Scientist: How does a minibinder hold a surface where arginines, which invite acidic partners, lie beside proline, tyrosine and valine, which invite nonpolar ones? The target is an HTH cro/C1-type domain-containing protein from Actinomycetes.

Target: MSQDENLAAVVSNAAQTAAQDIGSFIRMQREAAQVSVRQLAEKAGVSNPYLSQIERGLRKPSADVLAQIAKALRLSAEVLYVRAGILEPSDPSPVRDAIINDTAITERQKQALLEIYTSFCEQNEAAQKSAATSPGSETGEESAAE

Starting binder: PPSPAFVRGWAALTPEQRRLLLTDPEYRRRQGRYPDGTLDTFEELVIAMGEDNEDEREFERRFRQ

The two are predicted to dock like this:
């Protein structure tokens, strides 16, 4: 964001930053759990050099590898998928971005907050769909903006 | 002629790692097994293994010693 020079540089920089972000995030979570790269690689079923390159941002992990890493670290796979750009959040959210990028709380605390936030969004979304299908508000599938 | 990155990677390996890479094809395959199904070249594997050793040494400095 602060490195935005022009559109081409922004796009290239953002893609590079996203790849390095997932690798550094995995490293931060692994170190917080006091697990070595070799221990994580064994639990995740990948080779040691491969995981080391993932953490350095030199290799982009697949969804399957991310799920294995999340399981090994007891993290939500959805958090990793969103950070890796594999899964879009339910909706764009400044709140979700603020939690992810915060520096005052631990990653475990962030995951708890994100889980709660997502649960509330899903509850509100379900309530809104129920209201939309009520007899008084039934218009079929008219809204194109959704 | 080996690249500077290969020379650094090779120097970062232990003597046992070097011996196994040169003498044990199964060891070499296990180290280069990547989920995307593509094995690295020998040079790429040596570089990546050196990086893994550096990460392990950093972990030991920060959390064990």
């Amino acid at each position: 964001m602060s490195q935005d020079e022009n559109l081409a540089a922004v796009v290239s920089n953002a893609a590079q930053t996203a790849a390095q972000d997932i690798g550094s995030f995995i490293r931060m979570q692994r170190e917080a759990a006091q697990v070595s790269v070799r221990q994580l690689a064994e639990k995740a079923g990948v080779s040691n050099p491969y995981l080391s390159q993932i953490e350095r941002g030199l290799r982009k992990p697949s969804a399957d590898v991310l799920a294995q890493i999340a399981k090994a670290l007891r993290l939500s796979a959805e958090v990793l998928y969103v950070r890796a750009g594999i899964l879009e959040p339910s909706d764009p959210s400044p709140v979700r971005d603020a939690i992810i990028n915060d520096t005052a709380i631990t990653e475990r605390q962030k995951q708890a907050l994100l889980e709660i936030y997502t649960s509330f969004c899903e509850q509100n979304e379900a309530a809104q769909k129920s209201a939309a299908t009520s007899p008084g508000s039934e218009t079929g599938e008219e809204s194109a903006a959704e | 002629p080996p690249s500077p990155a290969f020379v650094r990677g090779w120097a970062a390996l232990t003597p046992e790692q070097r011996r196994l890479l040169l003498t044990d094809p199964e060891y070499r395959r296990r180290q280069g097994r990547y989920p995307d199904g593509t094995l690295d070249t020998f040079e790429e594997l040596v570089i990546a293994m050196g990086e893994d050793n550096e990460d392990e040494r950093e972990f030991e400095r920060r959390f064990r010693q």

Colleague: Each side chain has to suit its own patch. All structures and binding outcomes here are computed, not measured.

Scientist: Does the binder's Asp52Ala variant show enhanced affinity over the start?

Colleague: Yes, predicted affinity is enhanced, making this the working design. Alanine gives up a salt bridge to target Arg38 but still rests against Asn48. Binder Glu56 gains hydrogen bonds to target Ser36 and the backbone of Val37 and Arg38, which may outweigh the loss.

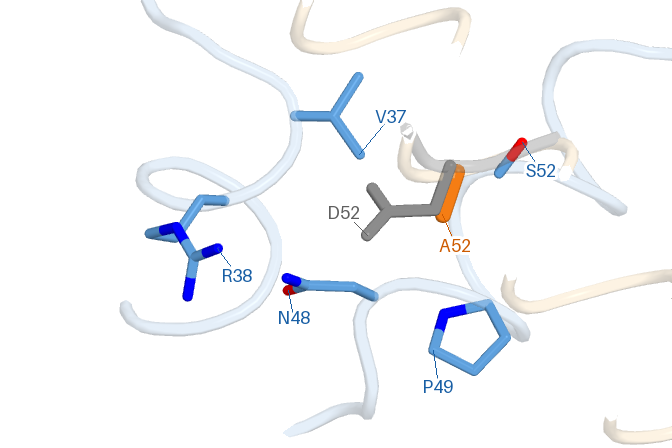
Asp52Ala, with the old side chain gray, the new one orange, and target residues including Arg38 and Asn48 blue. Dashes in these pictures mark polar contacts in a single prediction; only those that persist from model to model count as bonds in the text.

Scientist: Is Gln31Pro/Glu51Phe/Ala52Asp a better binder than the working design?

Colleague: No, it's predicted to be far poorer. The old residues touch target Ser47, Arg56 and Asn48, respectively, but the variant cannot be placed reliably, so its contacts are unknown. Restoring Asp52 may contribute.

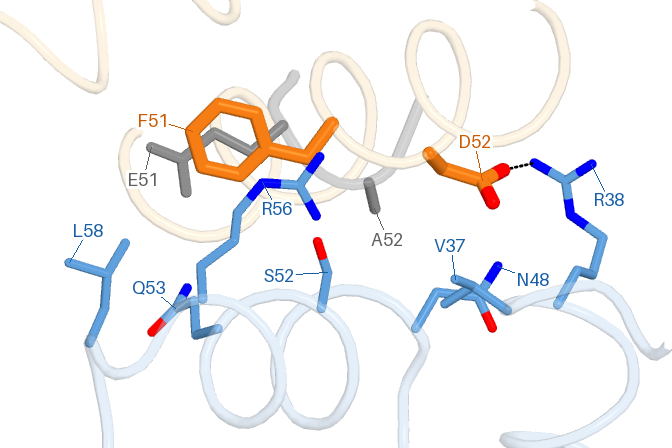
Ala52Asp and Glu51Phe near target Arg38, Asn48 and Arg56.

Scientist: Asp55Ser: good idea or bad idea for binding?

Colleague: Bad idea; modelled binding drops. Aspartate forms salt bridges with target Arg27 and Arg56 and a hydrogen bond with Ser52, whereas serine only grazes the surface. The charge seems worthwhile despite the target's nearby Glu55.

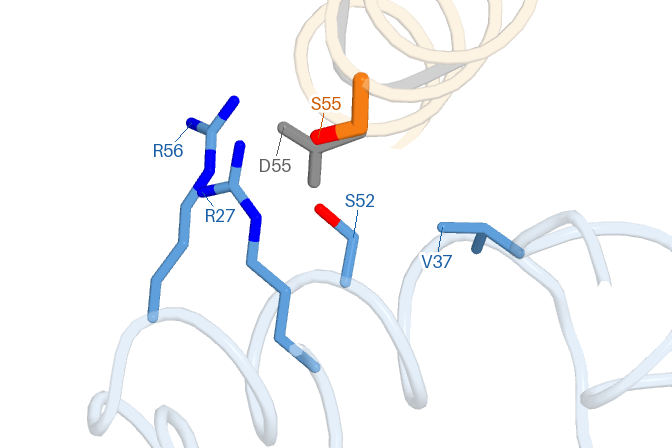
Asp55Ser near target Arg27, Ser52 and Arg56.

Scientist: Would you expect Tyr34Leu to loosen the binder's hold?

Colleague: No, the predicted hold is about the same, and tyrosine stays. This loop residue loses hydrogen bonds to target Gln53 and Arg59 but still lies against Tyr50 and Arg59, suggesting that packing is its main contribution.

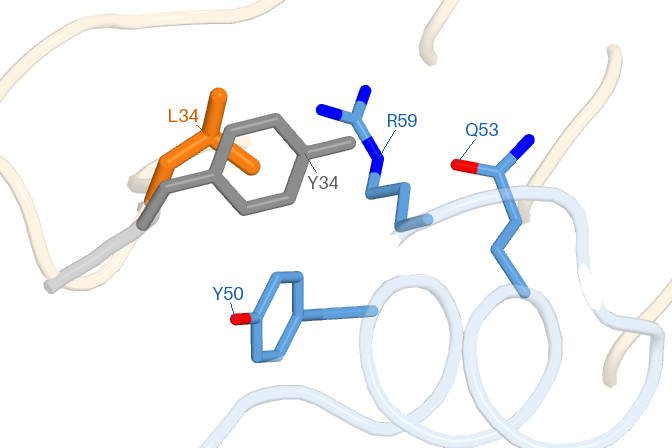
Tyr34Leu near target Tyr50, Gln53 and Arg59.

Scientist: Does Glu56Phe enhance affinity?

Colleague: No, computed affinity is diminished. A phenyl ring cannot reproduce glutamate's hydrogen bonds to target Ser36 and the adjoining backbone. That is a plausible cause, although how this variant sits is uncertain.

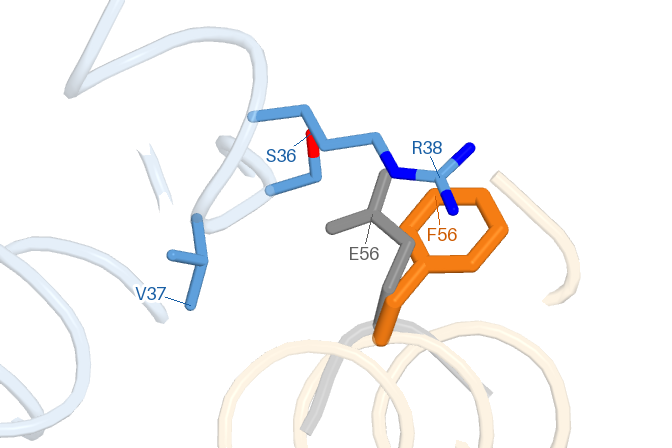
Glu56Phe near target Ser36, Val37 and Arg38.

Scientist: Is the Glu56Gln version a better binder?

Colleague: No, they're predicted to be on par, so glutamate remains. Glutamine keeps those same hydrogen bonds, though binder Glu51 loses a backbone hydrogen bond to target Arg56. Hydrogen bonding appears to matter more than charge here.

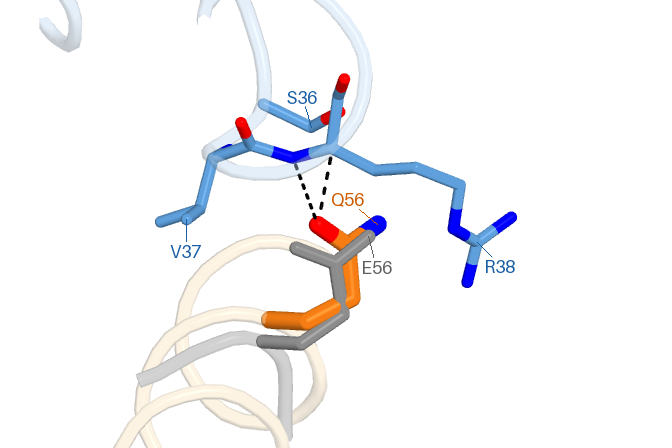
Glu56Gln near target Ser36, Val37 and Arg38.

Scientist: Is Asp40Met a good or bad idea?

Colleague: Good idea; predicted affinity rises, and Met40 joins the working design. This loop position trades a salt bridge with target Arg59 for packing against Pro49 and Tyr50, and binder Leu45 also meets that proline. Covering these rings probably pays more than an ion pair that competes with water.

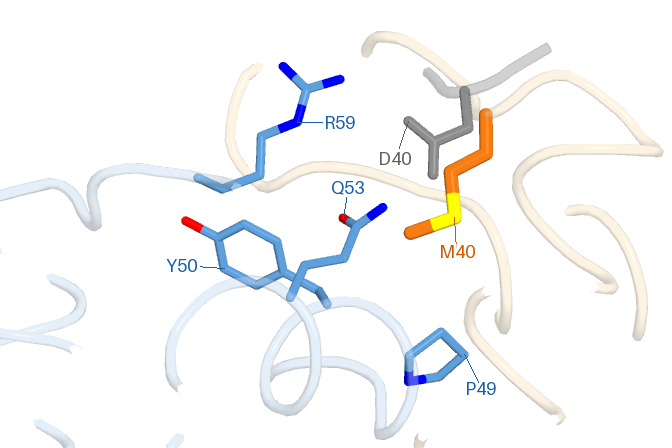
Asp40Met near target Pro49, Tyr50 and Arg59.

Scientist: Would Arg62Gln loosen the hold?

Colleague: No, the modelled hold is essentially unchanged, and arginine stays. Its salt bridge to target Glu31 gives way to a glancing contact, so that pair seems to add little.

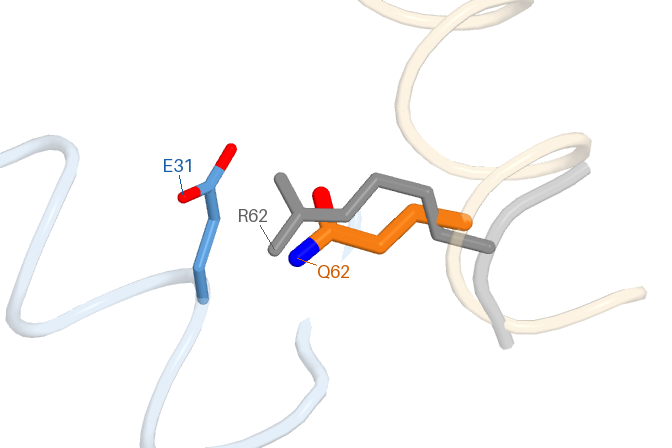
Arg62Gln near target Glu31.

Scientist: Does Pro25Ala/Phe59His/Phe63Tyr show enhanced affinity?

Colleague: No, predicted affinity is greatly diminished. Binder position 25 has no lasting contact either way, His59 keeps the packing against target Gln34, Val35 and Ser36, and binder Tyr63 adds a hydrogen bond to the backbone of target Glu31. These contacts don't explain the drop, and no single change can be blamed.

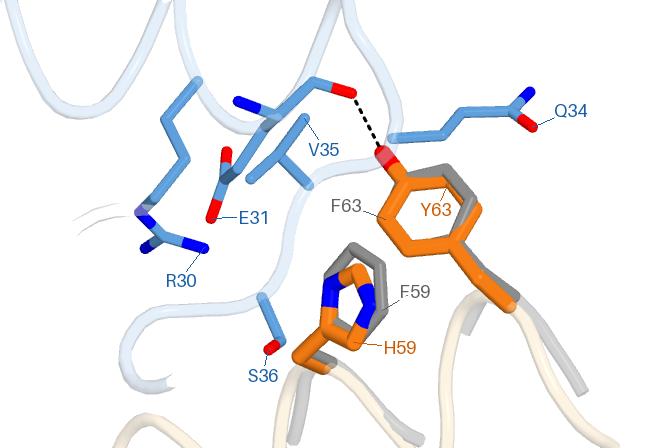
Phe59His and Phe63Tyr near target Glu31, Gln34, Val35 and Ser36.

Scientist: Does Glu56Ala make a better binder?

Colleague: No, a much poorer one in the predictions. Alanine loses the hydrogen bonds to target Ser36, Val37 and Arg38, along with a salt bridge to Arg38. Since glutamine is tolerated and phenylalanine is not, the position apparently needs a long polar side chain.

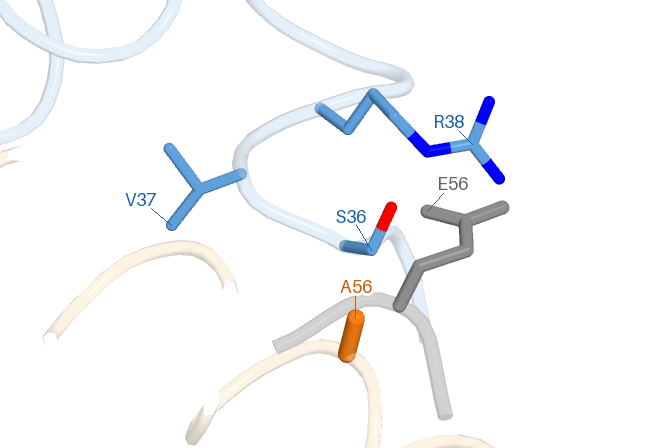
Glu56Ala near target Ser36, Val37 and Arg38.

Scientist: Leu45Tyr: good or bad for binding?

Colleague: Bad; computed binding drops. Both residues lean on target Pro49, while the backbone hydrogen bond to target Ser47 passes from binder Gln31 to Arg33. The larger ring may nudge the binder into a less favorable fit.

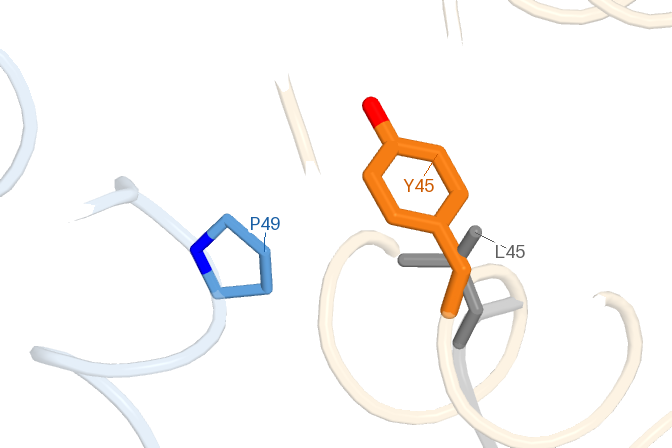
Leu45Tyr near target Pro49.

Scientist: Would you expect Glu54Lys to loosen the hold?

Colleague: Yes, it's expected to loosen. Glutamate only brushes target Arg56, and lysine makes no persistent contact. Charges act at a distance, however, so a positive one may be unwelcome near that arginine.

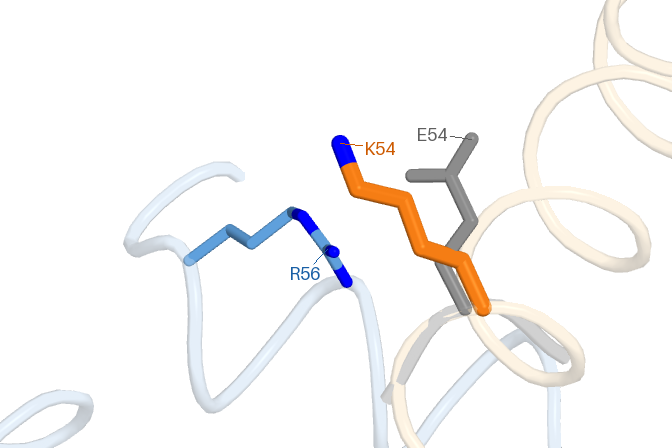
Glu54Lys near target Arg56.

Scientist: Does Tyr34Leu/Glu51Asp/Phe59His enhance affinity over the working design?

Colleague: Yes, predicted affinity is enhanced, and all three changes carry forward. Binder Leu34 and His59 keep their predecessors' packing. Where Glu51 simply rests on target Arg56, aspartate adds a salt bridge to it and a hydrogen bond to target Gln53. The shorter acid may fit better, but no variant isolates it, and contacts grow elsewhere too, including binder Met40 against target Arg59.

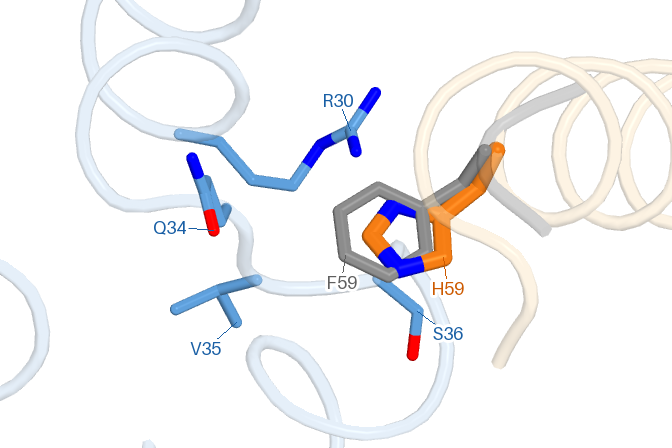
Phe59His near target Gln34, Val35 and Ser36.

Scientist: Is the Asp51Tyr version a better binder?

Colleague: No, it's modelled as poorer. Tyrosine lies against target Arg56 and Leu58 but forfeits the salt bridge and hydrogen bond, and binder Met40 loses touch with target Arg59. The ring's packing apparently cannot replace those interactions.

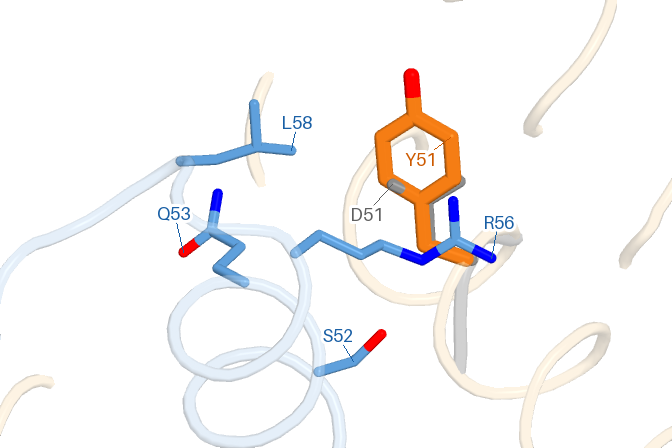
Asp51Tyr near target Gln53, Arg56 and Leu58.

Scientist: And Ala52Tyr, good idea or bad?

Colleague: Good idea; computed affinity rises, and the change is kept. Alanine touches target Asn48 and makes a backbone hydrogen bond to target Ser52. Tyrosine instead spreads across target Val37, Arg38 and Asn48, hydrogen bonding to the asparagine. With aspartate ranking below alanine, this spot seems to reward coverage over negative charge.

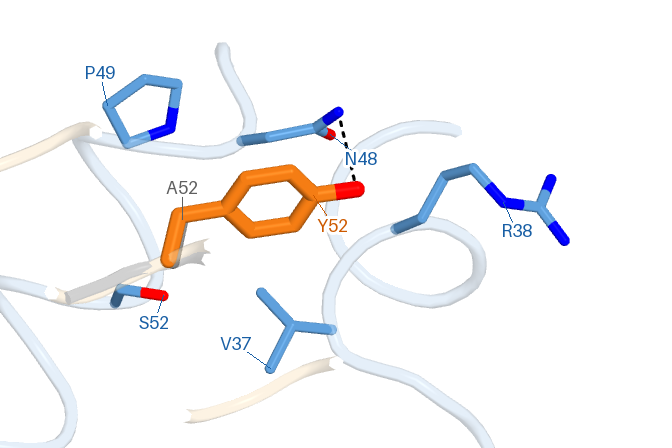
Ala52Tyr near target Val37, Arg38 and Asn48.

Scientist: Would Ile47Thr/Tyr52Ser/Arg62Asn loosen the hold?

Colleague: Yes, the predicted hold loosens sharply. Binder position 47 skims target Gln53 either way, serine retains only the packing against target Asn48, and asparagine loses the salt bridge to target Glu31. Binder Glu54 also loses its bridge to target Arg56. Since Arg62Gln is tolerated, removing the tyrosine is the likeliest cause, though the changes aren't separated.

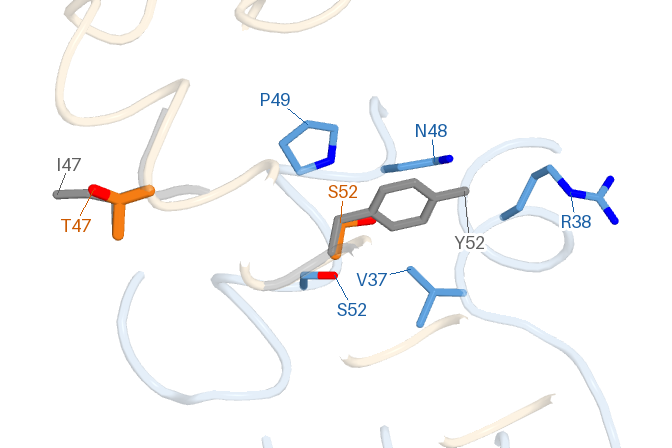
Tyr52Ser and Ile47Thr, with target Val37, Arg38, Asn48 and Pro49.

Scientist: Which design ranks best overall?

Colleague: The one carrying Tyr34Leu/Asp40Met/Glu51Asp/Asp52Tyr/Phe59His relative to the start. It is predicted to bind far better, with a confidently modelled interface.

Its sequence: PPSPAFVRGWAALTPEQRRLLLTDPEYRRRQGRLPDGTLMTFEELVIAMGDYNEDEREHERRFRQ

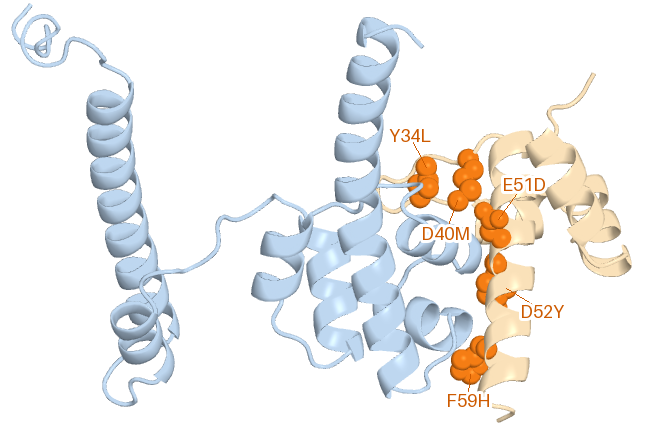
The whole final complex, with the target pale blue, the binder pale orange, and side chains that differ from the start as orange spheres.

Scientist: So what does this target want from a binder?

Colleague: The predictions favor nonpolar cover over target Pro49 and Tyr50, supplied by binder Met40 together with Leu34, Pro35, Leu45, Ala48 and Met49. Along the binder's fourth helix, they favor tyrosine at 52 to span target Val37, Arg38 and Asn48, and glutamate or glutamine at 56 to hydrogen bond with the target backbone. Acids at binder positions 51, 54 and 55 suit target Arg56, with the one at 55 also reaching Arg27.

They disfavor alanine or phenylalanine at binder position 56, tyrosine at 45 or 51, lysine at 54 and serine at 55. They also disfavor aspartate at 40 or 52, even though each forms a salt bridge. The predicted preference is for acids gathered around target Arg56 and packing side chains over the neighboring nonpolar surfaces.